# Side-chain changes in a nanobody designed against RNA 2',3'-cyclic phosphodiesterase

The target was RNA 2',3'-cyclic phosphodiesterase from a Gammaproteobacteria bacterium.

Target sequence: MSSDNTTRLFFALWPDPATRKRLTALQHTFSGQPGRFNHPHDLHTTLVFLGPVEAERMECVIAAAERVSPHPFSLLLDRCETWKKPRILCCTPATTPPPLTQLVTELEKALSGCGFEPEKRRYTPHVTLARKVQAEAGGQLAQPFSWQVEGFVLAGSGGQGPGPRYRILKKWRADS

Starting nanobody, numbered sequentially along the chain: EVQLVESGGGLVQAGGSLRLSCVASGITSGLDNMAWYRQPPGNERDWVATISDLIISYADSVKGRFTVSRDNAKNTLYLQMNSLEPEDTATYYCWDVDRKIWGQGTLVTVSS

Computed backbone of the complex, before any changes:
Amino acid sequence: MSSDNTTRLFFALWPDPATRKRLTALQHTFSGQPGRFNHPHDLHTTLVFLGPVEAERMECVIAAAERVSPHPFSLLLDRCETWKKPRILCCTPATTPPPLTQLVTELEKALSGCGFEPEKRRYTPHVTLARKVQAEAGGQLAQPFSWQVEGFVLAGSGGQGPGPRYRILKKWRADS
Amino acid sequence: EVQLVESGGGLVQAGGSLRLSCVASGITSGLDNMAWYRQPPGNERDWVATISDLIISYADSVKGRFTVSRDNAKNTLYLQMNSLEPEDTATYYCWDVDRKIWGQGTLVTVSS
Repeated sequence: MSSDNTTRLFFALWPDPATRKRLTALQHTFSGQPGRFNHPHDLHTTLVFLGPVEAERMECVIAAAERVSPHPFSLLLDRCETWKKPRILCCTPATTPPPLTQLVTELEKALSGCGFEPEKRRYTPHVTLARKVQAEAGGQLAQPFSWQVEGFVLAGSGGQGPGPRYRILKKWRADS
Repeated sequence: EVQLVESGGGLVQAGGSLRLSCVASGITSGLDNMAWYRQPPGNERDWVATISDLIISYADSVKGRFTVSRDNAKNTLYLQMNSLEPEDTATYYCWDVDRKIWGQGTLVTVSS
């Protein structure tokens, strides 16, 4: 099997325009610090990372996602913090809503039928604002904001150059 | 033309306090995203604190000792520095994040 026949895939929550605007404003606050800031249209919260996926496995991945029935929920983002080991600046929620935990668990269970092992580490939702950071920036937001989550997406790597690096391949709505 | 001018630096003994000011001229809309950096002798510029309408954030090395604030009626950014340590010795710069403008710096020397 050729390595050129794979696409790096992940399931994610993708912000609506209003949420993206708030996240972009946070990126601006820290833009004078060393680091590589994600493109605003690449901002997301990962649910399940799949890594390189061969084209013949794509139908199984999509079919697995079709079996998941997400519920709508609000994700309250209330702080920024730096995670030193991966060297990222991120925006995080105070608590993980139970519907979000359930969504990740259901996705992982369905995907195990396609040969993808569940993540062993505890799921910690976050939005990466910048990578390769050196400073220990962070703090409580003066005005926490809610991201109204109404579904999830399958996204893949695709972009080169200064534009977005990810493209949305398929979407699933919570109110189906 | 927008300019940032820092003041308030000087020589102080360890345990002392200083208040730095950064006055912006040539602006009409007030200050928003502002930061303080410092450059210790022989070292690179290090981030100290950031203030915006969204968040106030401090480097771990200064948390609890330094307080950033601003007065938009005077277009002035402040840094209150308490419990100063010799390691705080540096030239302190203000940075306007949106306009990408540095001030000229003010020297703070903390003697043991």

Every structure and binding effect described here was computed, and none was measured.

## 1. Val97Leu

The starting nanobody served as the first template, the best design so far against which a mutant was compared. The model could not place it reliably on the target, so Val97, in CDR3, had no known partners. Lengthening this side chain to leucine was predicted to diminish binding. The mutant's placement was equally uncertain, leaving no contacts to explain the decline.

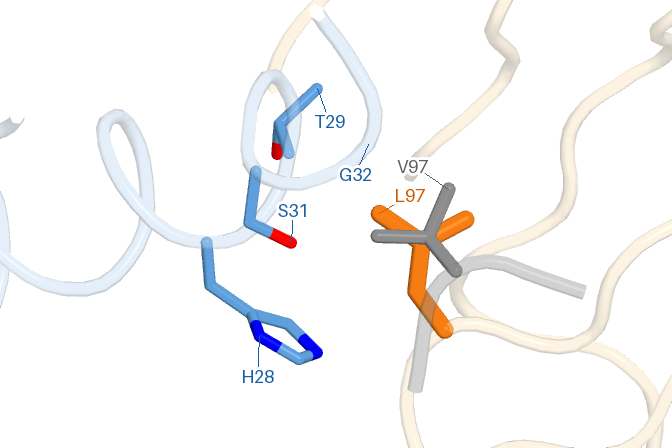
Val97Leu with target His28, Thr29, Ser31 and Gly32, showing the old side chain in gray, the new one in orange and the target's residues in blue. Here and below, any dashes link polar atoms that lie close in one sampled model; the description keeps to bonds found in a majority of the models.

## 2. Ser52Gln + Leu54Ile + Ile55Tyr

These CDR2 changes enlarged positions 52 and 55 and moved the branch point at 54, all sites without established contacts. Predicted affinity was lower. No dependable binding mode emerged, and the loss could not be assigned to any one change.

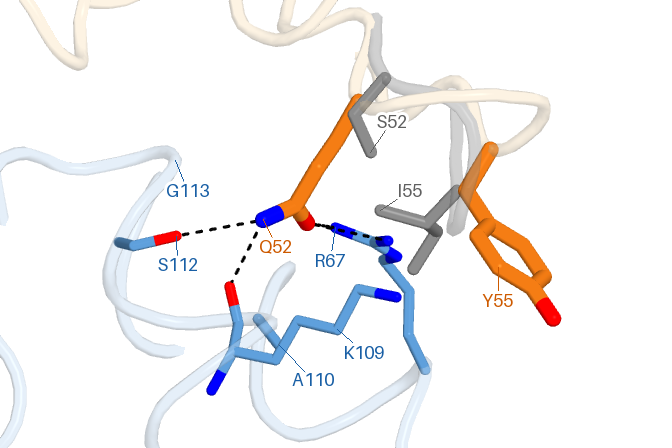
Ile55Tyr and Ser52Gln with target Arg67, Lys109, Ala110, Ser112 and Gly113, the old binder laid onto the new pose.

## 3. Leu54Lys

Leu54 of CDR2, whose partners were unknown, was exchanged for a flexible, positively charged lysine. The change was predicted to weaken binding. The complex remained too poorly defined to show whether charge was responsible.

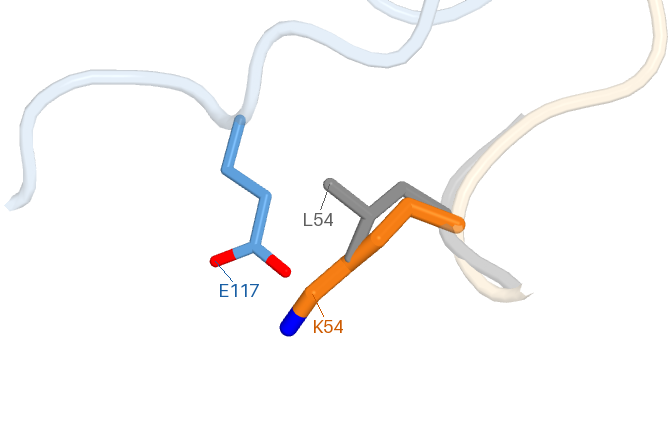
Leu54Lys with target Glu117, the old binder laid onto the new pose.

## 4. Ser52Gln

Ser52, also without defined contacts, was now changed alone, its short hydroxyl side chain giving way to a longer amide. This mutant had lower predicted affinity than the template. Its orientation was unresolved, so no structural reason could be given.

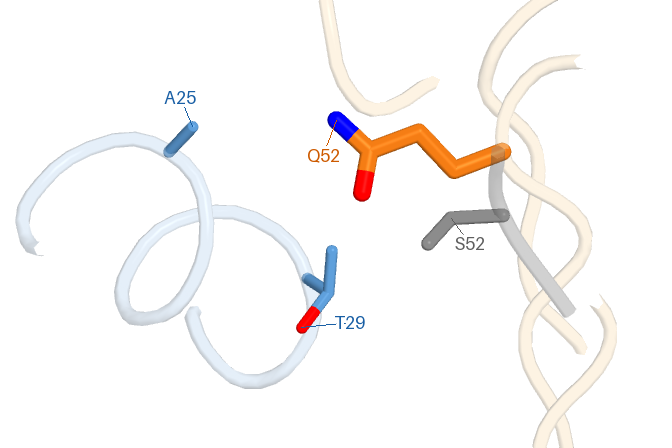
Ser52Gln with target Ala25 and Thr29.

## 5. Asn33Val

In CDR1, polar Asn33 had no assignable partner and was replaced with a compact hydrophobic valine. The change was predicted to boost binding, and the mutant became the template.

The nanobody now took up a recognizable position, with Val33 resting against Thr29 in a target helix. Threonine offers a methyl group as well as a hydroxyl, and valine probably covered this partly nonpolar surface without the cost of removing water from an amide.

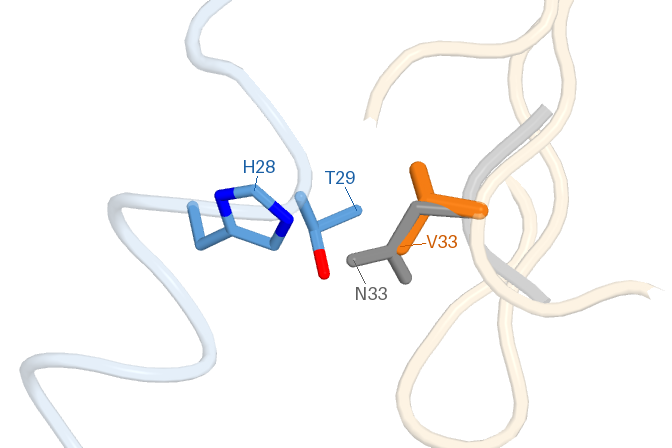
Asn33Val with target His28 and Thr29.

## 6. Thr50Ala + Leu54Met + Val97Leu

In CDR2, Thr50 grazed target Thr29 and Gln33, while Leu54 lay against Ala25 and Leu26 and made a backbone-to-backbone hydrogen bond with Ala142. Val97 of CDR3 only brushed target His28 and Ser31. Together the changes gave higher predicted affinity, and all were carried forward.

Met54 kept the contacts of leucine and extended to target Arg22 and Phe145. Leu97 settled against His28, and Ala50 still grazed Thr29. Elsewhere in the binder, Ser52 gained packing with Thr29 and Ile55 with Leu26, although Asp98 lost its packing with His28. The longer, flexible methionine may have filled its site better, but no change was isolated. Val97Leu had been unfavorable in mutant 1, so its effect may have depended on the surrounding sequence.

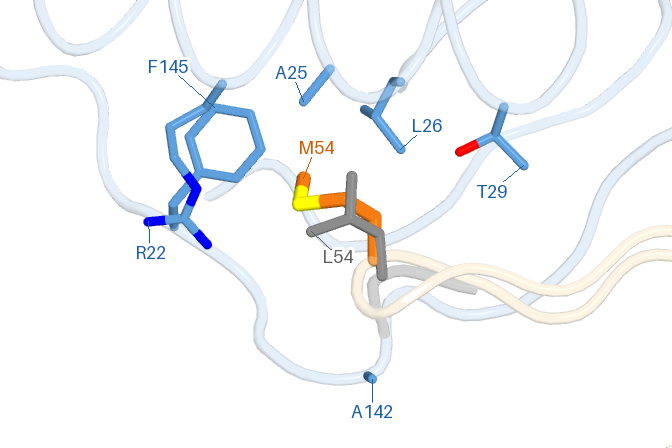
Leu54Met with target Arg22, Ala25, Leu26, Thr29, Ala142 and Phe145.

## 7. Val33Tyr

Val33, which now lay against target His28 and Thr29, was replaced with a large aromatic residue. Predicted affinity was far lower, and the model no longer settled on a binding position. Space beside the helix was probably too limited for the ring.

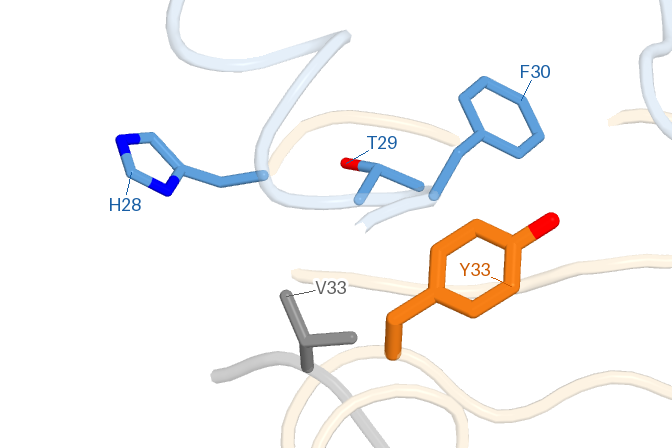
Val33Tyr with target His28, Thr29 and Phe30.

## 8. Asp53Val

Asp53 of CDR2 made only glancing contact with target Ala142. Exchanging it for valine was predicted to diminish binding sharply, and the docking became uncertain. So light a contact did not explain the loss. Aspartate may instead have supported the shape of CDR2, as it often does in turns.

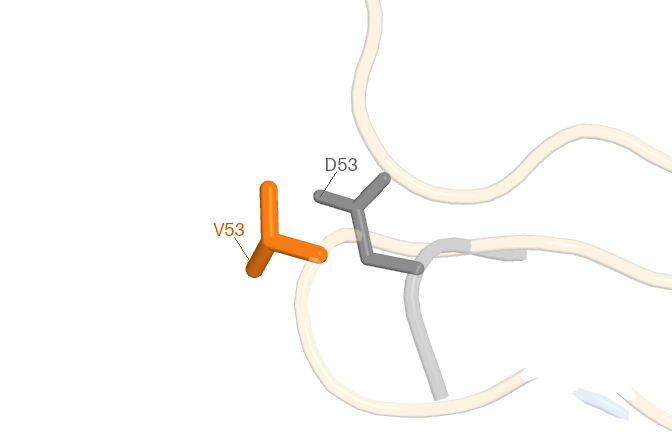
Asp53Val, with no target residue close enough to be drawn.

## 9. Ile56Tyr + Leu97Ile + Asp98Gly

Ile56 of CDR2 skimmed target Gly138 and Gly139. In CDR3, Leu97 leaned on target His28 and Asp98 formed a hydrogen bond to it. The mutant's predicted affinity fell far below the template's, with no reliable complex. Glycine could not preserve a side-chain hydrogen bond, and isoleucine may have fitted His28 less well, but the added bulk at 56 could also have contributed.

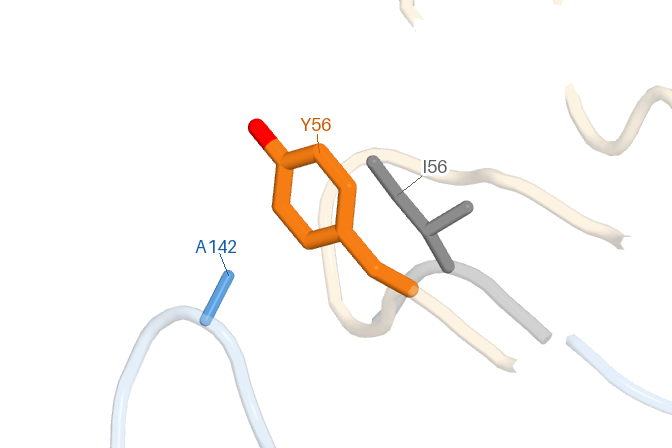
Ile56Tyr with target Ala142.

## 10. Ser52Arg + Ile55Met + Ile56Met

Ser52 both hydrogen-bonded to and pressed against target Thr29. Ile55 nestled among target Leu26, Thr29, Phe30, Cys80, Gly139, Gln140 and Leu141, whereas Ile56 was peripheral, near Gly138 and Gly139. These changes were predicted to diminish binding greatly, and the binding mode was lost. Arginine may have been too large for the serine site, or methionine a poor match for the hollow around position 55; the mutant did not separate these possibilities.

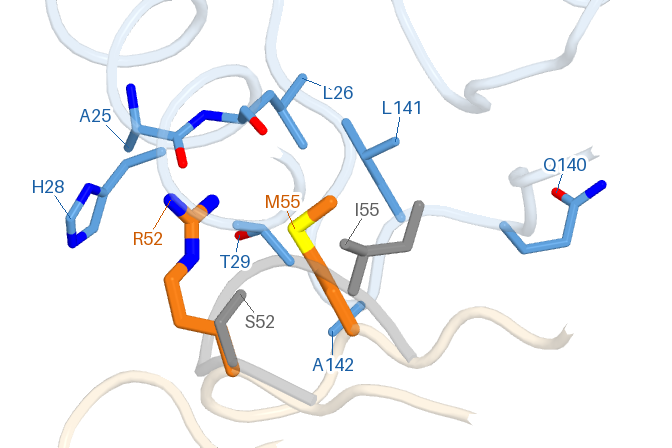
Ile55Met and Ser52Arg with target Ala25, Leu26, His28, Thr29, Gln140, Leu141 and Ala142, the mutant laid onto the template's pose.

## 11. Asp32Gly

Asp32 of CDR1, in marginal contact with target His28, was reduced to glycine. Predicted affinity was much lower. Gly32 made no consistent contact, and binder Met54 lost its packing with target Arg22. These losses seemed small for such an effect. Glycine may have loosened CDR1, which also carried Val33.

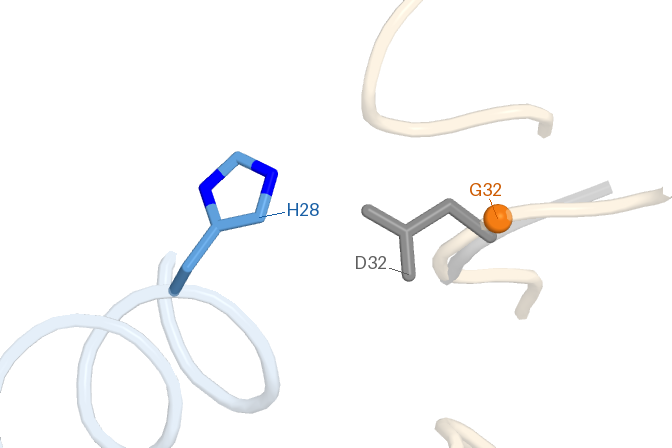
Asp32Gly with target His28.

## 12. Met54Phe

Met54 lay among target Arg22, Ala25, Leu26 and Phe145, its backbone bonded to that of Ala142. Phenylalanine kept the position hydrophobic but made it broader and stiffer. A steep fall in predicted affinity followed, and the nanobody could no longer be placed with confidence. The site had accommodated leucine and methionine, so it probably suited an aliphatic chain better than a flat ring.

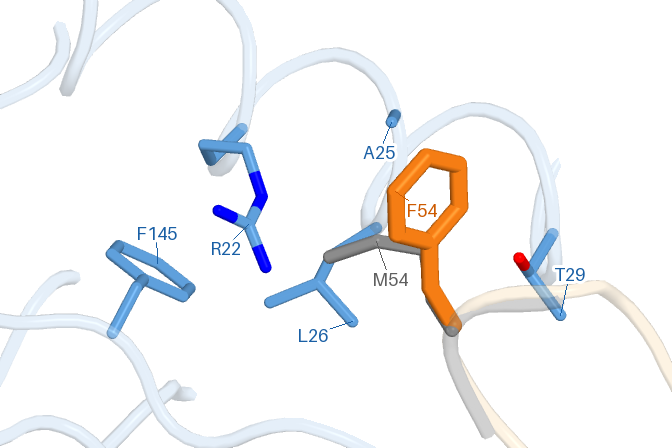
Met54Phe with target Arg22, Ala25, Leu26, Thr29 and Phe145, the mutant laid onto the template's pose.

## 13. Val33Ile + Ala50Glu + Ile55Val

Val33 met target His28 and Thr29, Ala50 grazed Thr29, and Ile55 occupied the hollow lined by Leu26, Phe30 and Leu141. The combination was predicted to diminish binding severely and gave no trustworthy complex. Glutamate may have buried a charge near Thr29, isoleucine may have crowded the helix, and valine may have underfilled the hollow. Their separate effects were unknown.

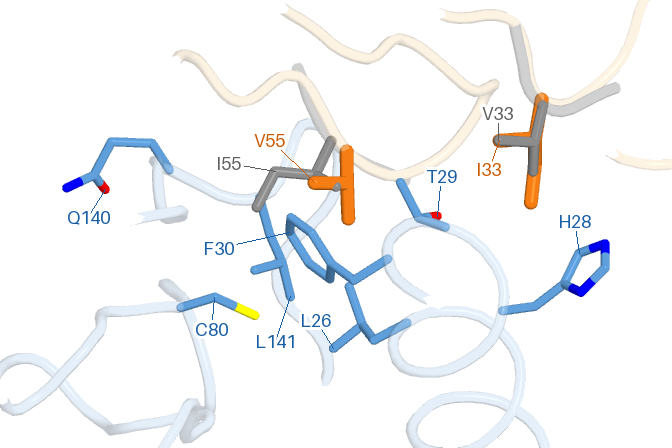
Ile55Val and Val33Ile with target Leu26, His28, Thr29, Phe30, Cys80, Gln140 and Leu141, the mutant laid onto the template's pose.

## 14. Ile55Thr

Here Ile55 alone was changed, trading its contacts with target Leu26, Phe30, Cys80, Leu141 and their neighbors for whatever a smaller, hydroxyl-bearing side chain could offer. Predicted affinity was far lower, and the orientation became indeterminate. Threonine probably left space unfilled while bringing a polar group into largely nonpolar surroundings.

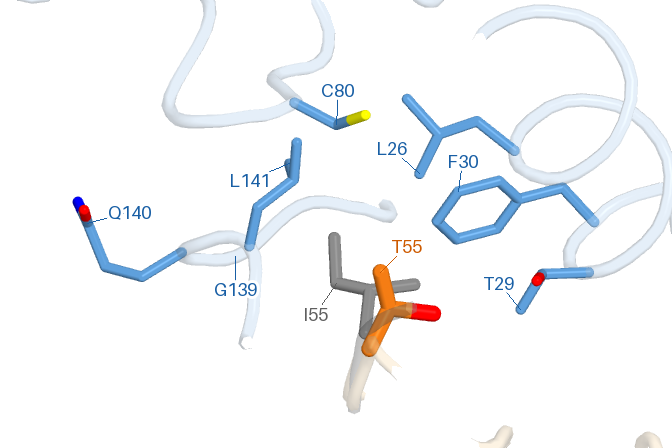
Ile55Thr with target Leu26, Thr29, Phe30, Cys80, Gly139, Gln140 and Leu141, the mutant laid onto the template's pose.

## 15. Val33Thr

Threonine has nearly the shape of valine, so this change mainly altered polarity at the contact with target His28 and Thr29. It was predicted to diminish binding markedly, leaving the complex ill defined. Taken with the results for asparagine and tyrosine, this suggested that position 33 needed to be both compact and nonpolar.

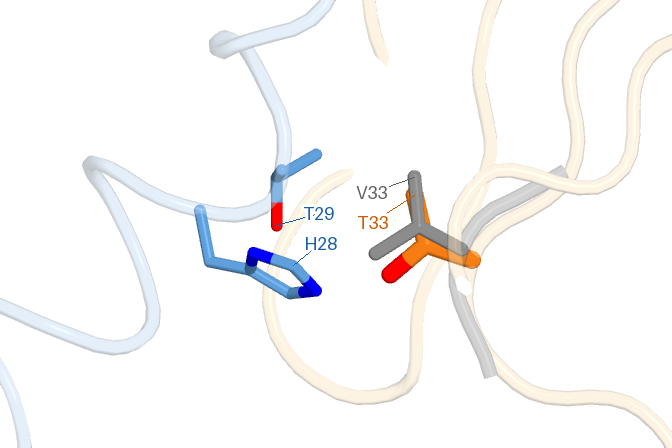
Val33Thr with target His28 and Thr29, the mutant laid onto the template's pose.

## 16. Ser52Ala + Asp53Glu + Asp98Phe

Ser52 and Asp98 formed hydrogen bonds to target Thr29 and His28, respectively, and Asp53 lay at the edge of Ala142. Much lower affinity was predicted for this mutant, which had no secure placement. Neither alanine nor phenylalanine carries a polar side-chain group to maintain such bonds, although lengthening residue 53 might also have disturbed CDR2.

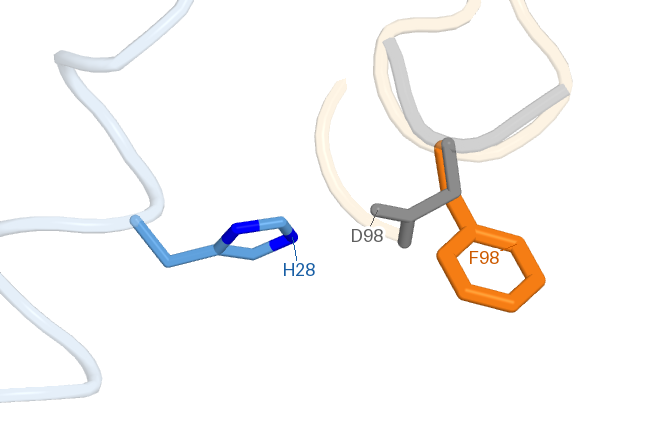
Asp98Phe with target His28, the mutant laid onto the template's pose.

## 17. Asp53Gly

Asp53, with its faint contact to target Ala142, lost its side chain altogether. Predicted affinity dropped steeply, and no clear binding mode remained. Again the contacts offered little explanation. Since valine, glycine and, in combination, glutamate had all fared poorly, the short carboxylate may have helped to position the neighboring Met54 and Ile55.

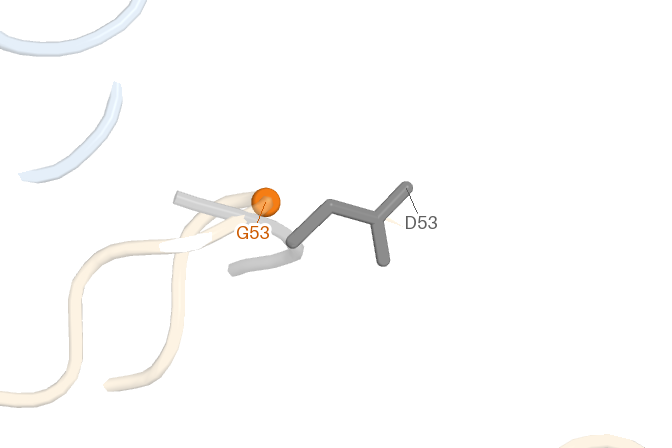
Asp53Gly, with no target residue close enough to be drawn and the mutant laid onto the template's pose.

## 18. Asp98Tyr

Asp98, hydrogen-bonded to target His28, was replaced with an uncharged aromatic residue bearing a hydroxyl. The change was predicted to boost binding and was retained.

Tyr98 kept a hydrogen bond to His28 and also packed against it, a pairing of polar and ring contacts that probably suited histidine. The rest of the binder adjusted: Ala50 closed against target Thr29, Ile55 reached Gly138, and framework Trp47 gained Gly32 while leaving Ala135 and Ala137. Val33 lost its packing with Thr29. The improvement may therefore have owed something to this wider shift.

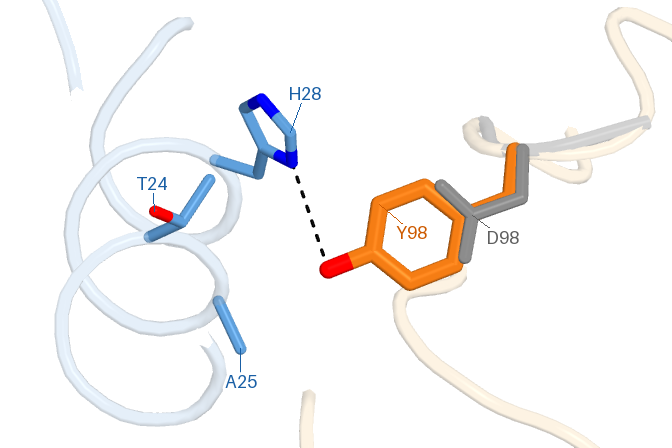
Asp98Tyr with target Thr24, Ala25 and His28, the old binder laid onto the new pose.

## The resulting design

Mutant 18 was the best overall, carrying Asn33Val + Thr50Ala + Leu54Met + Val97Leu + Asp98Tyr. Its predicted affinity was far higher than that of the starting nanobody, although the interface was modelled with only moderate confidence.

Final sequence: EVQLVESGGGLVQAGGSLRLSCVASGITSGLDVMAWYRQPPGNERDWVAAISDMIISYADSVKGRFTVSRDNAKNTLYLQMNSLEPEDTATYYCWDLYRKIWGQGTLVTVSS

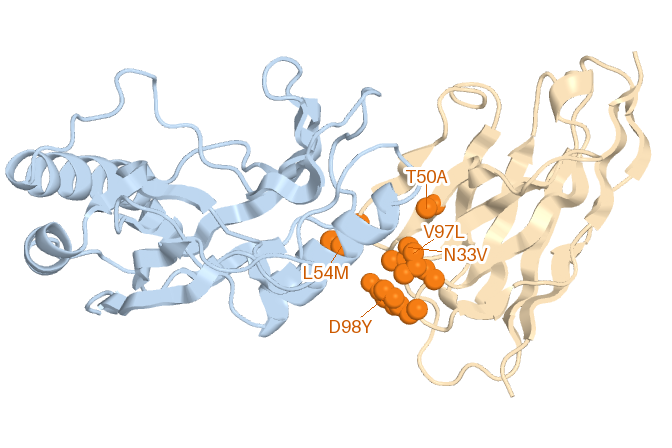
The whole final complex, with the target in pale blue, the binder in pale orange and the side chains that differ from the start as orange spheres.

## What the predictions favored against this target

The modelled interface centered on the target's helical surface from Arg22 to Phe30 and the nearby loop from Gly138 to Gln143. CDR2 spanned the two. The predictions favored a flexible hydrophobic methionine at binder position 54, reaching Arg22, Ala25, Leu26 and Phe145, and an isoleucine at 55, against Thr29, Phe30 and Leu141. Small residues, Ala50 and the hydrogen-bonding Ser52, fitted beside Thr29.

Target His28 was best served by a compact nonpolar Val33, an aliphatic Leu97 and a Tyr98 able both to pack and to hydrogen-bond. Support for Ala50, Met54 and Leu97 came from their joint introduction. Further binder contacts were never varied: Trp47 lay against target Gly32 and Gln33, Ser57 and the backbone of Tyr58 hydrogen-bonded to Gln33, and Lys63 bonded to the backbone of Glu136.

The predictions disfavored aromatic bulk at binder positions 33 and 54 and polar threonine at 33 and 55. They also favored keeping Asp32 and Asp53, whose replacement was costly even though they had touched the target only lightly when changed.